Designing a minibinder against a Methylophaga SmpA/OmlA protein

The target is a lipoprotein SmpA/OmlA domain-containing protein from Methylophaga, or possibly one domain of it.

Target sequence: MFSKIAALFFASILSFSVMAEEDLILPVDEFVFIKAISGQNKSYVEEQLGKPFSKEKRENQGGEVEFWVYKNIVKIAGTEKVYKFTQVGIVNDAVETVGNSNLQP

Starting binder sequence: MSLYEQFKEILKKFNLGDFEFEPEEDLSEEEIDEKLKELIYQLKWEFAQAAVEFAAANSEEGKEEYKKYMAIINSLQEILRENQ

Co-folded model of the target and the binder:
């Protein structure tokens, strides 16, 4: 691996050529999922994950908060086992958190 | 160290209270661990909701609470990962 120039080149190529340039294949590995979805907007989430099982909107003083729940789309890291539920927490059109569970709260 | 002991250490670290196993009749150690994992998943889910709301508050107090909840969530995720 070369110095700074190689690092910049790899970062550019990784951003360009990684899963963000192609559709996610569901169910997706937990760490691949987190990297792909973090900070993305709602349009990207819906494009990649499809229609959520459920949506909940909440208003608070800092803006609009949404929780999108999906079923059976994320694999437990390093395994073929699938989380039953995935919660995507969204603040003002940006994914802020991702939670995975076998139980829906 | 067991999942139970790791979970209790997280609760102590973040001052979240004590936790004792409820006696379970005729459950194997594996079945008890699975029930504890279910509890941990539930906590992560609820703490993630709190974290998102604190991030949305856009305040210094909200930022500090966000950091705290994210640290708890990450710690819980790590022990789940270590005990798959």
């Amino acid at each position: 691996m070369f110095s700074k120039i190689a690092a910049l080149f790899f970062a550019s190529i990784l951003s360009f050529s990684v899963m963000a340039e192609e559709d996610l294949i569901l169910p997706v590995d937990e760490f691949v999922f987190i990297k792909a979805i973090s900070g993305q907007n709602k349009s990207y989430v819906e494009e990649q994950l499809g229609k959520p099982f459920s949506k909940e909107k909440r208003e608070n003083q800092g803006g609009e908060v949404e929780f999108w729940v999906y079923k059976n789309i994320v694999k437990i890291a390093g395994t073929e086992k699938v989380y039953k539920f995935t919660q995507v927490g969204i603040v003002n059109d940006a994914v802020e958190t991702v939670g995975n569970s076998n139980l829906q709260p | 160290m067991s999942l139970y002991e790791q979970f209790k250490e997280i609760l102590k670290k973040f001052n979240l209270g004590d936790f004792e196993f409820e006696p379970e009749e005729d459950l194997s150690e594996e079945e008890i661990d699975e029930k504890l994992k279910e509890l941990i998943y539930q906590l992560k889910w609820e703490f993630a909701q709190a974290a998102v709301e604190f991030a949305a508050a856009n305040s210094e107090e909200g930022k500090e609470e966000y950091k705290k909840y994210m640290a708890i969530i990450n710690s819980l995720q790590e022990i789940l990962r270590e005990n798959q």

All structures and outcomes here are computed predictions about the binding interface, not measurements.

What happens with E38Y and M70H, in the binder's second and third helices? The mutant is a poorer predicted binder than the starting design, our template (the best design so far). Neither has a reliably modelled position on the target, so contacts cannot explain the difference.

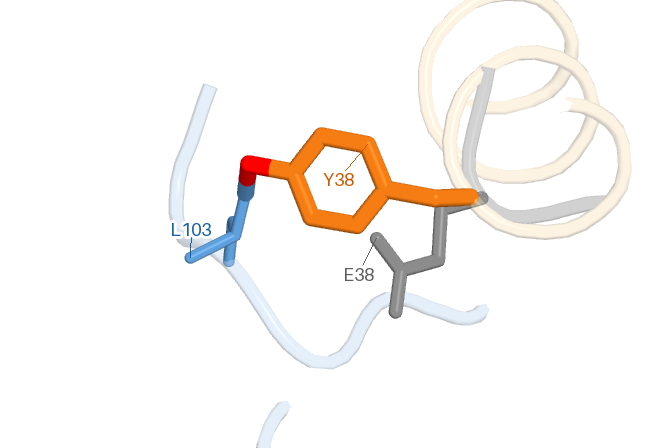
E38Y near target Leu103, with the old binder overlaid on the new pose; old side chains are gray, new ones orange and target residues blue. The close-ups each come from a single predicted structure, whose polar contacts are dashed; only those that persist from model to model count as bonds in the text.

How does the template respond to A48P and M70F? These substitutions are predicted to impair binding. Placement stays uncertain, though proline lacks a backbone amide hydrogen and may disrupt the second helix.

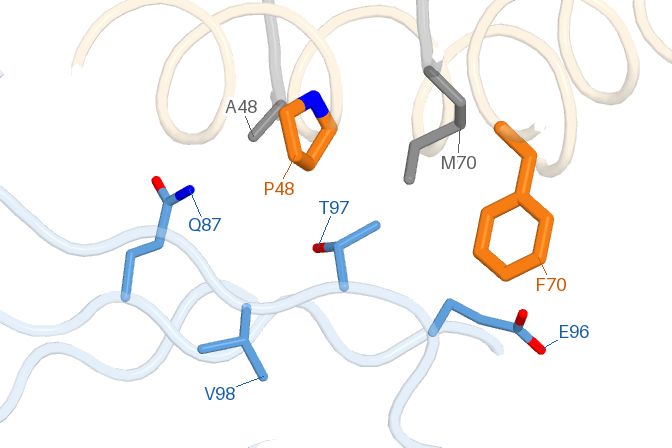
A48P and M70F with target Gln87, Glu96, Thr97 and Val98.

What about E38D and A57K, both in the second helix? Predicted binding is essentially unchanged. Shortening an acidic side chain and adding a basic one still yields no dependable docking.

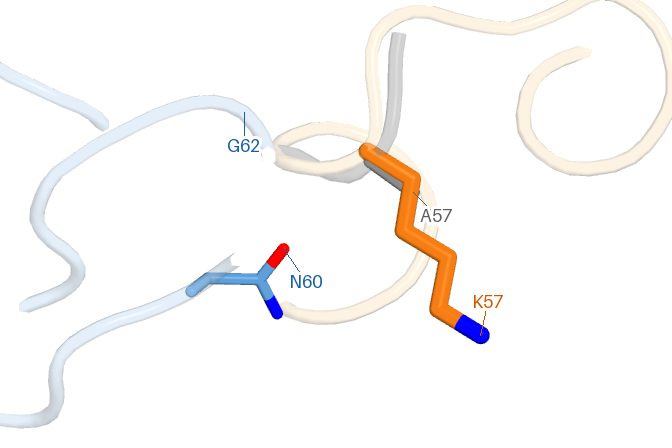
A57K with target Asn60 and Gly62.

What do the neighbouring substitutions A55S and A56V do? They are expected to hurt. Serine and valine both favor helices less than alanine does, a possible cause, but there are no trustworthy contacts to inspect.

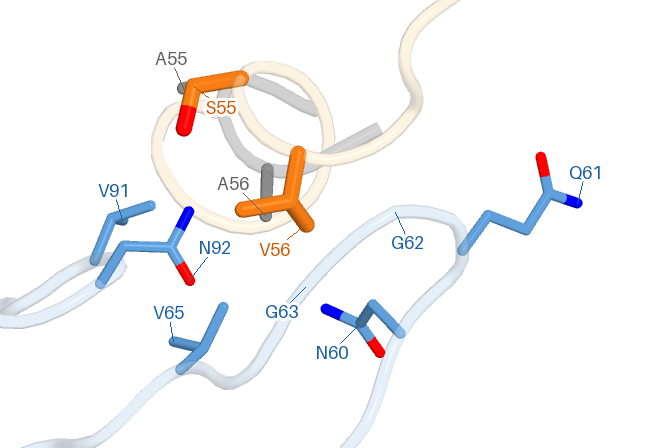
A55S and A56V with target residues including Asn60, Val65 and Val91.

How do Y66W and R81Q fare in the third helix? The mutant is predicted to bind more weakly. It has a larger ring and one less positive charge, but no settled binding mode to show which matters.

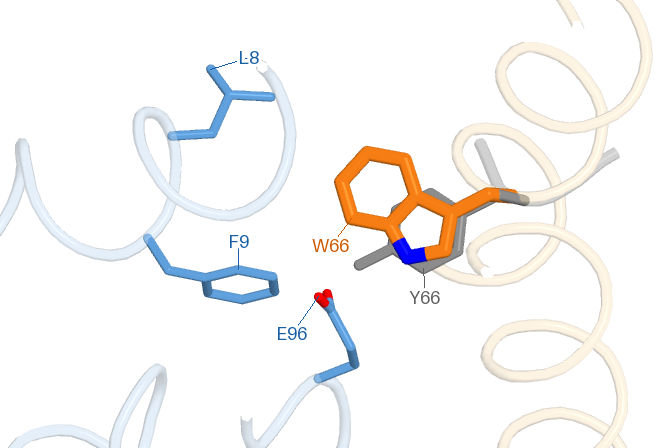
Y66W with target Leu8, Phe9 and Glu96.

What if Q49L and E53L make the second helix more hydrophobic? The result is a poorer predicted binder. Two side chains able to form hydrogen bonds are gone, and the binder's placement remains unresolved.

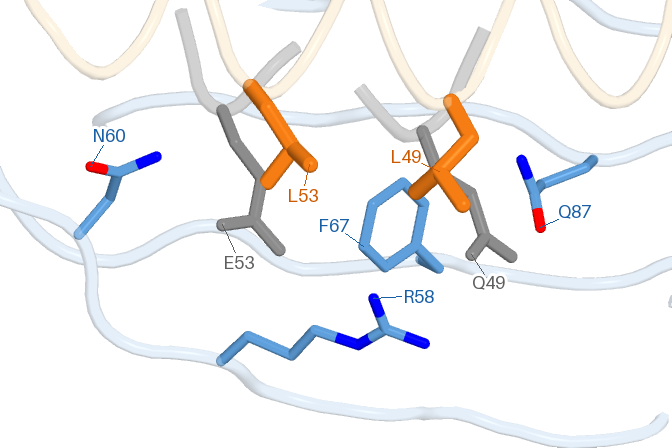
Q49L and E53L with target Arg58, Asn60, Phe67 and Gln87.

What follows from A56S with Y66A? This pair is predicted to impair binding. It adds a hydroxyl to the second helix and strips a ring from the third, but the docking is too uncertain to blame either.

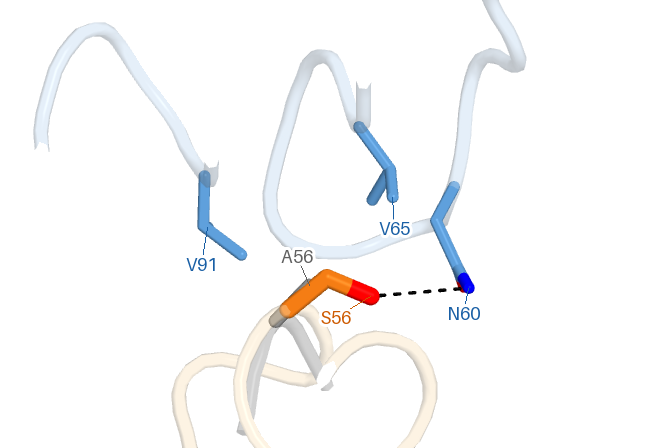
A56S with target Asn60, Val65 and Val91.

And Q49E with E53I? Binding is predicted to weaken. The negative charge moves one helical turn and a branched hydrophobe takes its old place, again without a credible complex to interpret.

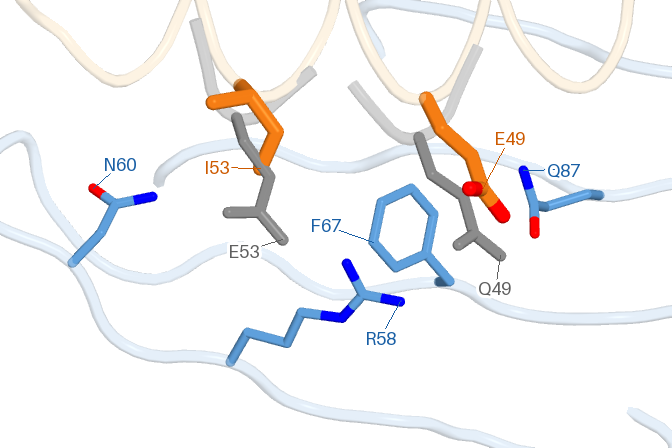
Q49E and E53I with target Arg58, Asn60, Phe67 and Gln87.

What comes of combining E38D with Y41L in the second helix? The modelled interface improves greatly, and this mutant becomes the template. The binder now docks convincingly. Its Asp38 hydrogen-bonds to Asn102 and lies against Leu103 in a target loop, while its Leu41 rests on target Tyr83. Since E38D made no apparent difference alongside A57K, the smaller side chain at 41 may be what permits this fit, although Y41L is never tested alone.

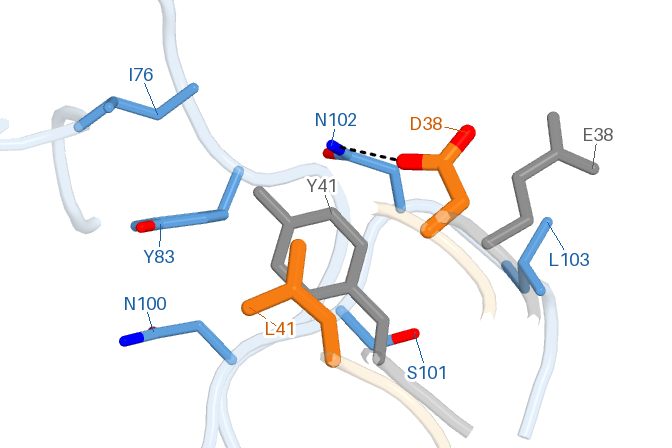
E38D and Y41L with target residues including Tyr83, Asn102 and Leu103.

How do A48M and A57G affect this template? The modelled interface deteriorates. Binder Ala48 only grazes target Gln87 and Thr97, whereas methionine presses against the strand residues Thr97, Val98 and Gly99. Binder position 57 keeps its backbone hydrogen bond to target Asn60, but binder Trp45 loses its backbone bond to target Gln87. The added bulk may displace the helix, or glycine may loosen it.

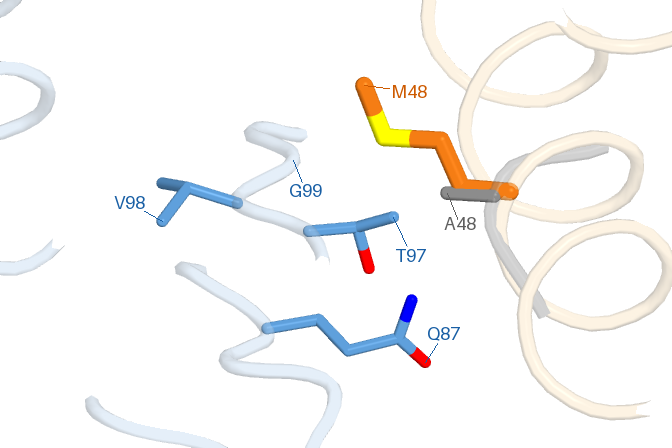
A48M with target Gln87, Thr97, Val98 and Gly99.

What is the effect of W45A with Y66S? The mutant is predicted to bind far more weakly, and no longer docks reliably. In the template, Trp45 spreads across target Val69, Phe85, Thr86, Gln87, Gly99, Asn100, Ser101 and Pro105, and hydrogen-bonds to Gln87. Binder Tyr66 lies against target Glu96 and hydrogen-bonds to it. Small side chains cannot cover those surfaces. Tryptophan's broad footprint suggests it is the greater loss, but the two substitutions are not separated.

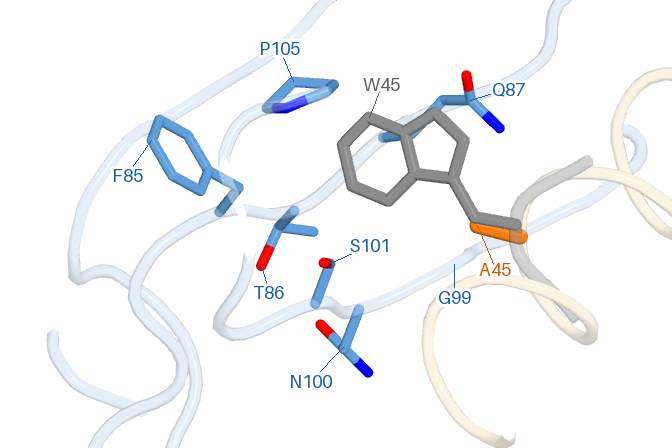
W45A overlaid on the template's pose, with target residues including Phe85, Gln87 and Pro105.

What about Y66L paired with R81E? This is a much poorer predicted binder, with no dependable placement. Leucine cannot reproduce Tyr66's hydrogen bond to target Glu96. Binder Arg81 has no consistent target contact in this template, which points toward position 66, though reversing a charge near an acidic target could also contribute.

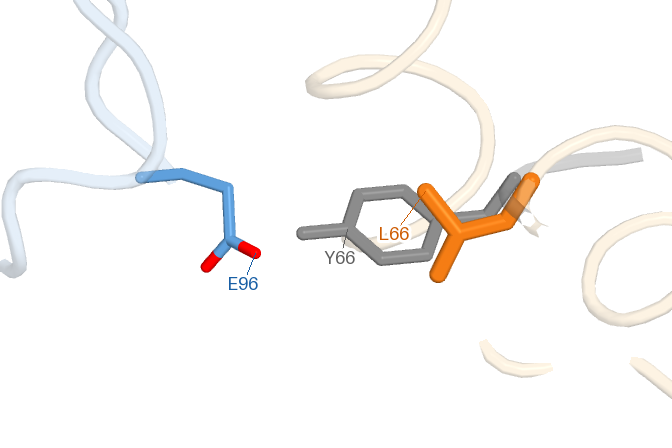
Y66L overlaid on the template's pose, with target Glu96.

How do the conservative substitutions L39M and L41I play out? They are expected to hurt badly, and the docking becomes uncertain. Binder Leu39 makes no lasting contact with the target, while Leu41 sits against target Tyr83. Isoleucine branches closer to the backbone and may not fit there, although an effect of Met39 on the binder's fold cannot be excluded.

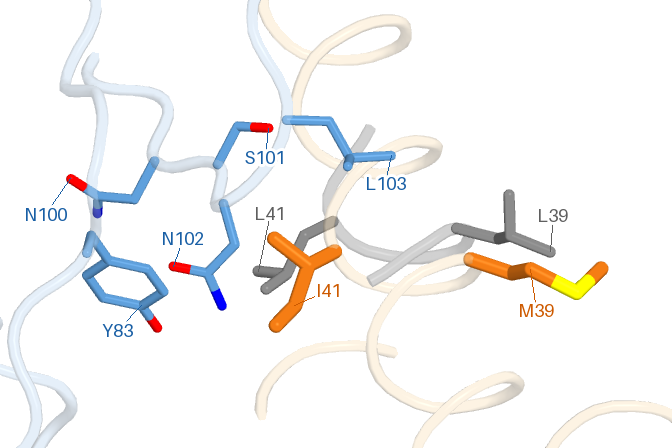
L39M and L41I with target residues including Tyr83, Ser101 and Leu103.

What happens when Q77Y and L80F add rings to the third helix? The mutant is predicted to bind more tightly and becomes the template. Where binder Gln77 just brushes target Glu30, tyrosine hydrogen-bonds to it and packs against both Glu30 and Phe31. Binder Leu80 has no regular partner on the target, but phenylalanine reaches Ile76 and Tyr83. Binder Leu41 also gains contact with target Ser101, while binder Gln84 loses a hydrogen bond to the backbone of target Ala77. The extra nonpolar surface covered by the rings plausibly outweighs that loss.

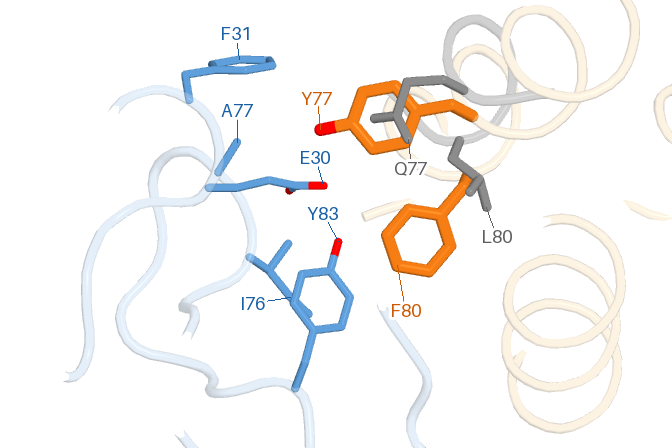
Q77Y and L80F with target Glu30, Phe31, Ile76, Ala77 and Tyr83.

What do V52A and A57E do in the second helix? They are predicted to improve binding, and both enter the template. Binder Val52 touches target Val65, Phe67, Gly89, Glu96 and Thr97, whereas alanine keeps only Phe67. Binder Ala56 also loses contact with target Val91. Glu57, like the alanine it replaces, merely skims target Asn60 and Gly62. The contacts do not explain the gain, though alanine may relieve crowding or steady the helix.

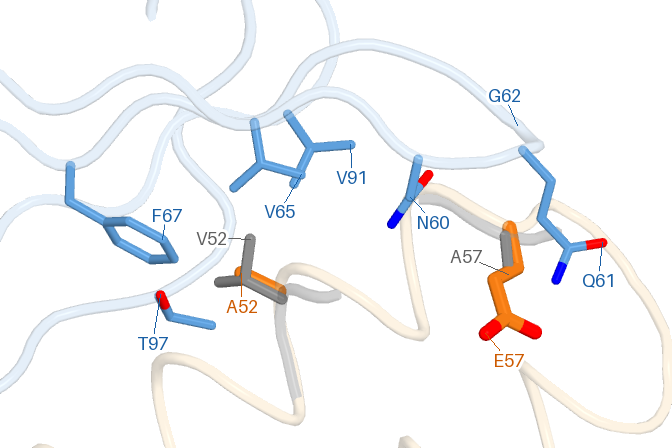
V52A and A57E with target residues including Asn60, Gly62, Val65 and Phe67.

Where do D26G and E53M lead? Predicted binding stays about the same, so the template stands. Binder position 26, in a loop, has no persistent target contact either way. Binder Glu53 forms a salt bridge with target Arg58, which methionine trades for packing against Arg58, Asn60, Val65 and Phe67. The backbone hydrogen bond to Asn60 remains. Nonpolar contact appears to compensate for the lost charge pair.

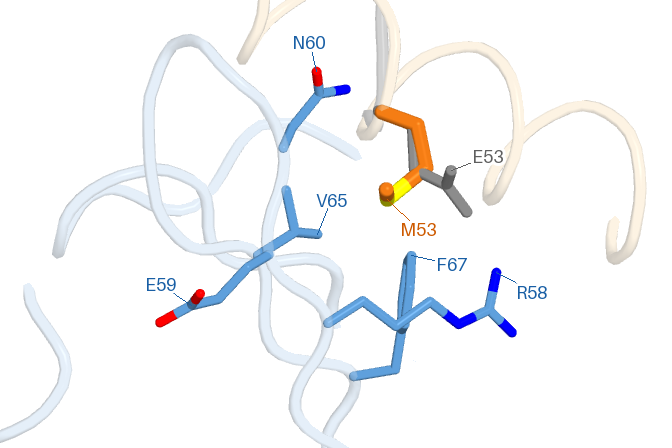
E53M with target Arg58, Glu59, Asn60, Val65 and Phe67.

How does the template take Q49Y and Y66H? The modelled interface deteriorates. Binder Gln49 hydrogen-bonds to target Arg58 and Gln87 and lies against Phe67 and Gln87. Tyrosine bonds to Glu56 and Arg58 and packs against Arg58 and Phe67, but leaves Gln87. Binder His66 keeps the hydrogen bond to target Glu96 without tyrosine's packing. Although binder Glu53 gains contact with target Phe67, binder Leu41 loses target Ser101, and binder Trp45 loses its hydrogen bonds to target Gln87. Disrupting the network around Gln87 is a plausible cause, but either substitution could contribute.

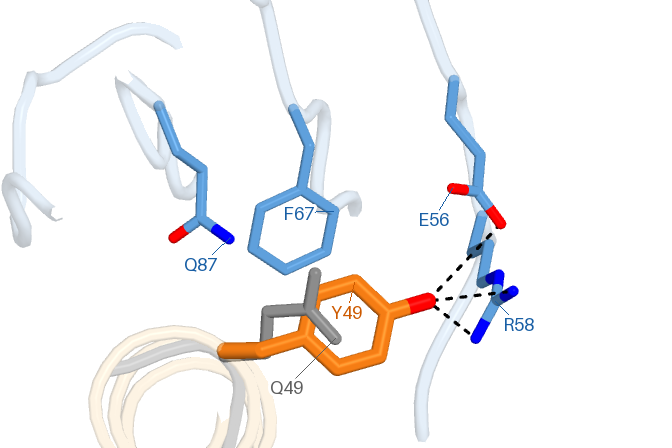
Q49Y with target Glu56, Arg58, Phe67 and Gln87.

The best design overall carries E38D, Y41L, V52A, A57E, Q77Y and L80F. It is a far better predicted binder than the start, with a confidently modelled interface.

Best binder sequence: MSLYEQFKEILKKFNLGDFEFEPEEDLSEEEIDEKLKDLILQLKWEFAQAAAEFAAENSEEGKEEYKKYMAIINSLYEIFRENQ

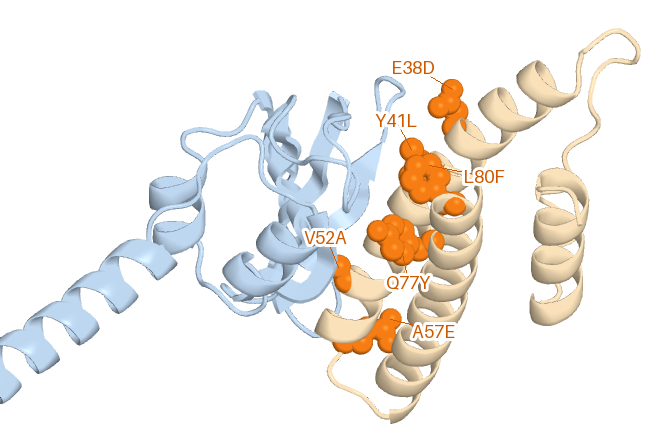
The whole final complex, with the target pale blue, the binder pale orange and side chains that differ from the start as orange spheres.

What does this target want from a binder? The predictions favor a helix laid across its strands and centred on a large aromatic, Trp45. Binder Gln49 joins it in hydrogen-bonding to target Gln87, and also bonds to Arg58. Nearby, they favor leucine at binder position 41 against target Tyr83, a short aspartate at 38 beside target Leu103, and alanines at 48 and 52. Binder position 53 appears to accept either glutamate, pairing with target Arg58, or methionine, packing around it.

On the third helix, the predictions favor rings: Tyr66 at target Glu96, Tyr77 at target Glu30 and Phe31, and Phe80 at target Ile76 and Tyr83. In the best design, binder Arg81 also lies against target Phe31 and Ala77.

The predictions argue against shrinking binder Trp45, replacing Tyr66 or Gln49, using isoleucine at 41, or adding bulk at 48, especially where hydrogen bonds to target Gln87 are lost. Because the substitutions come in pairs, each single-position preference remains an inference.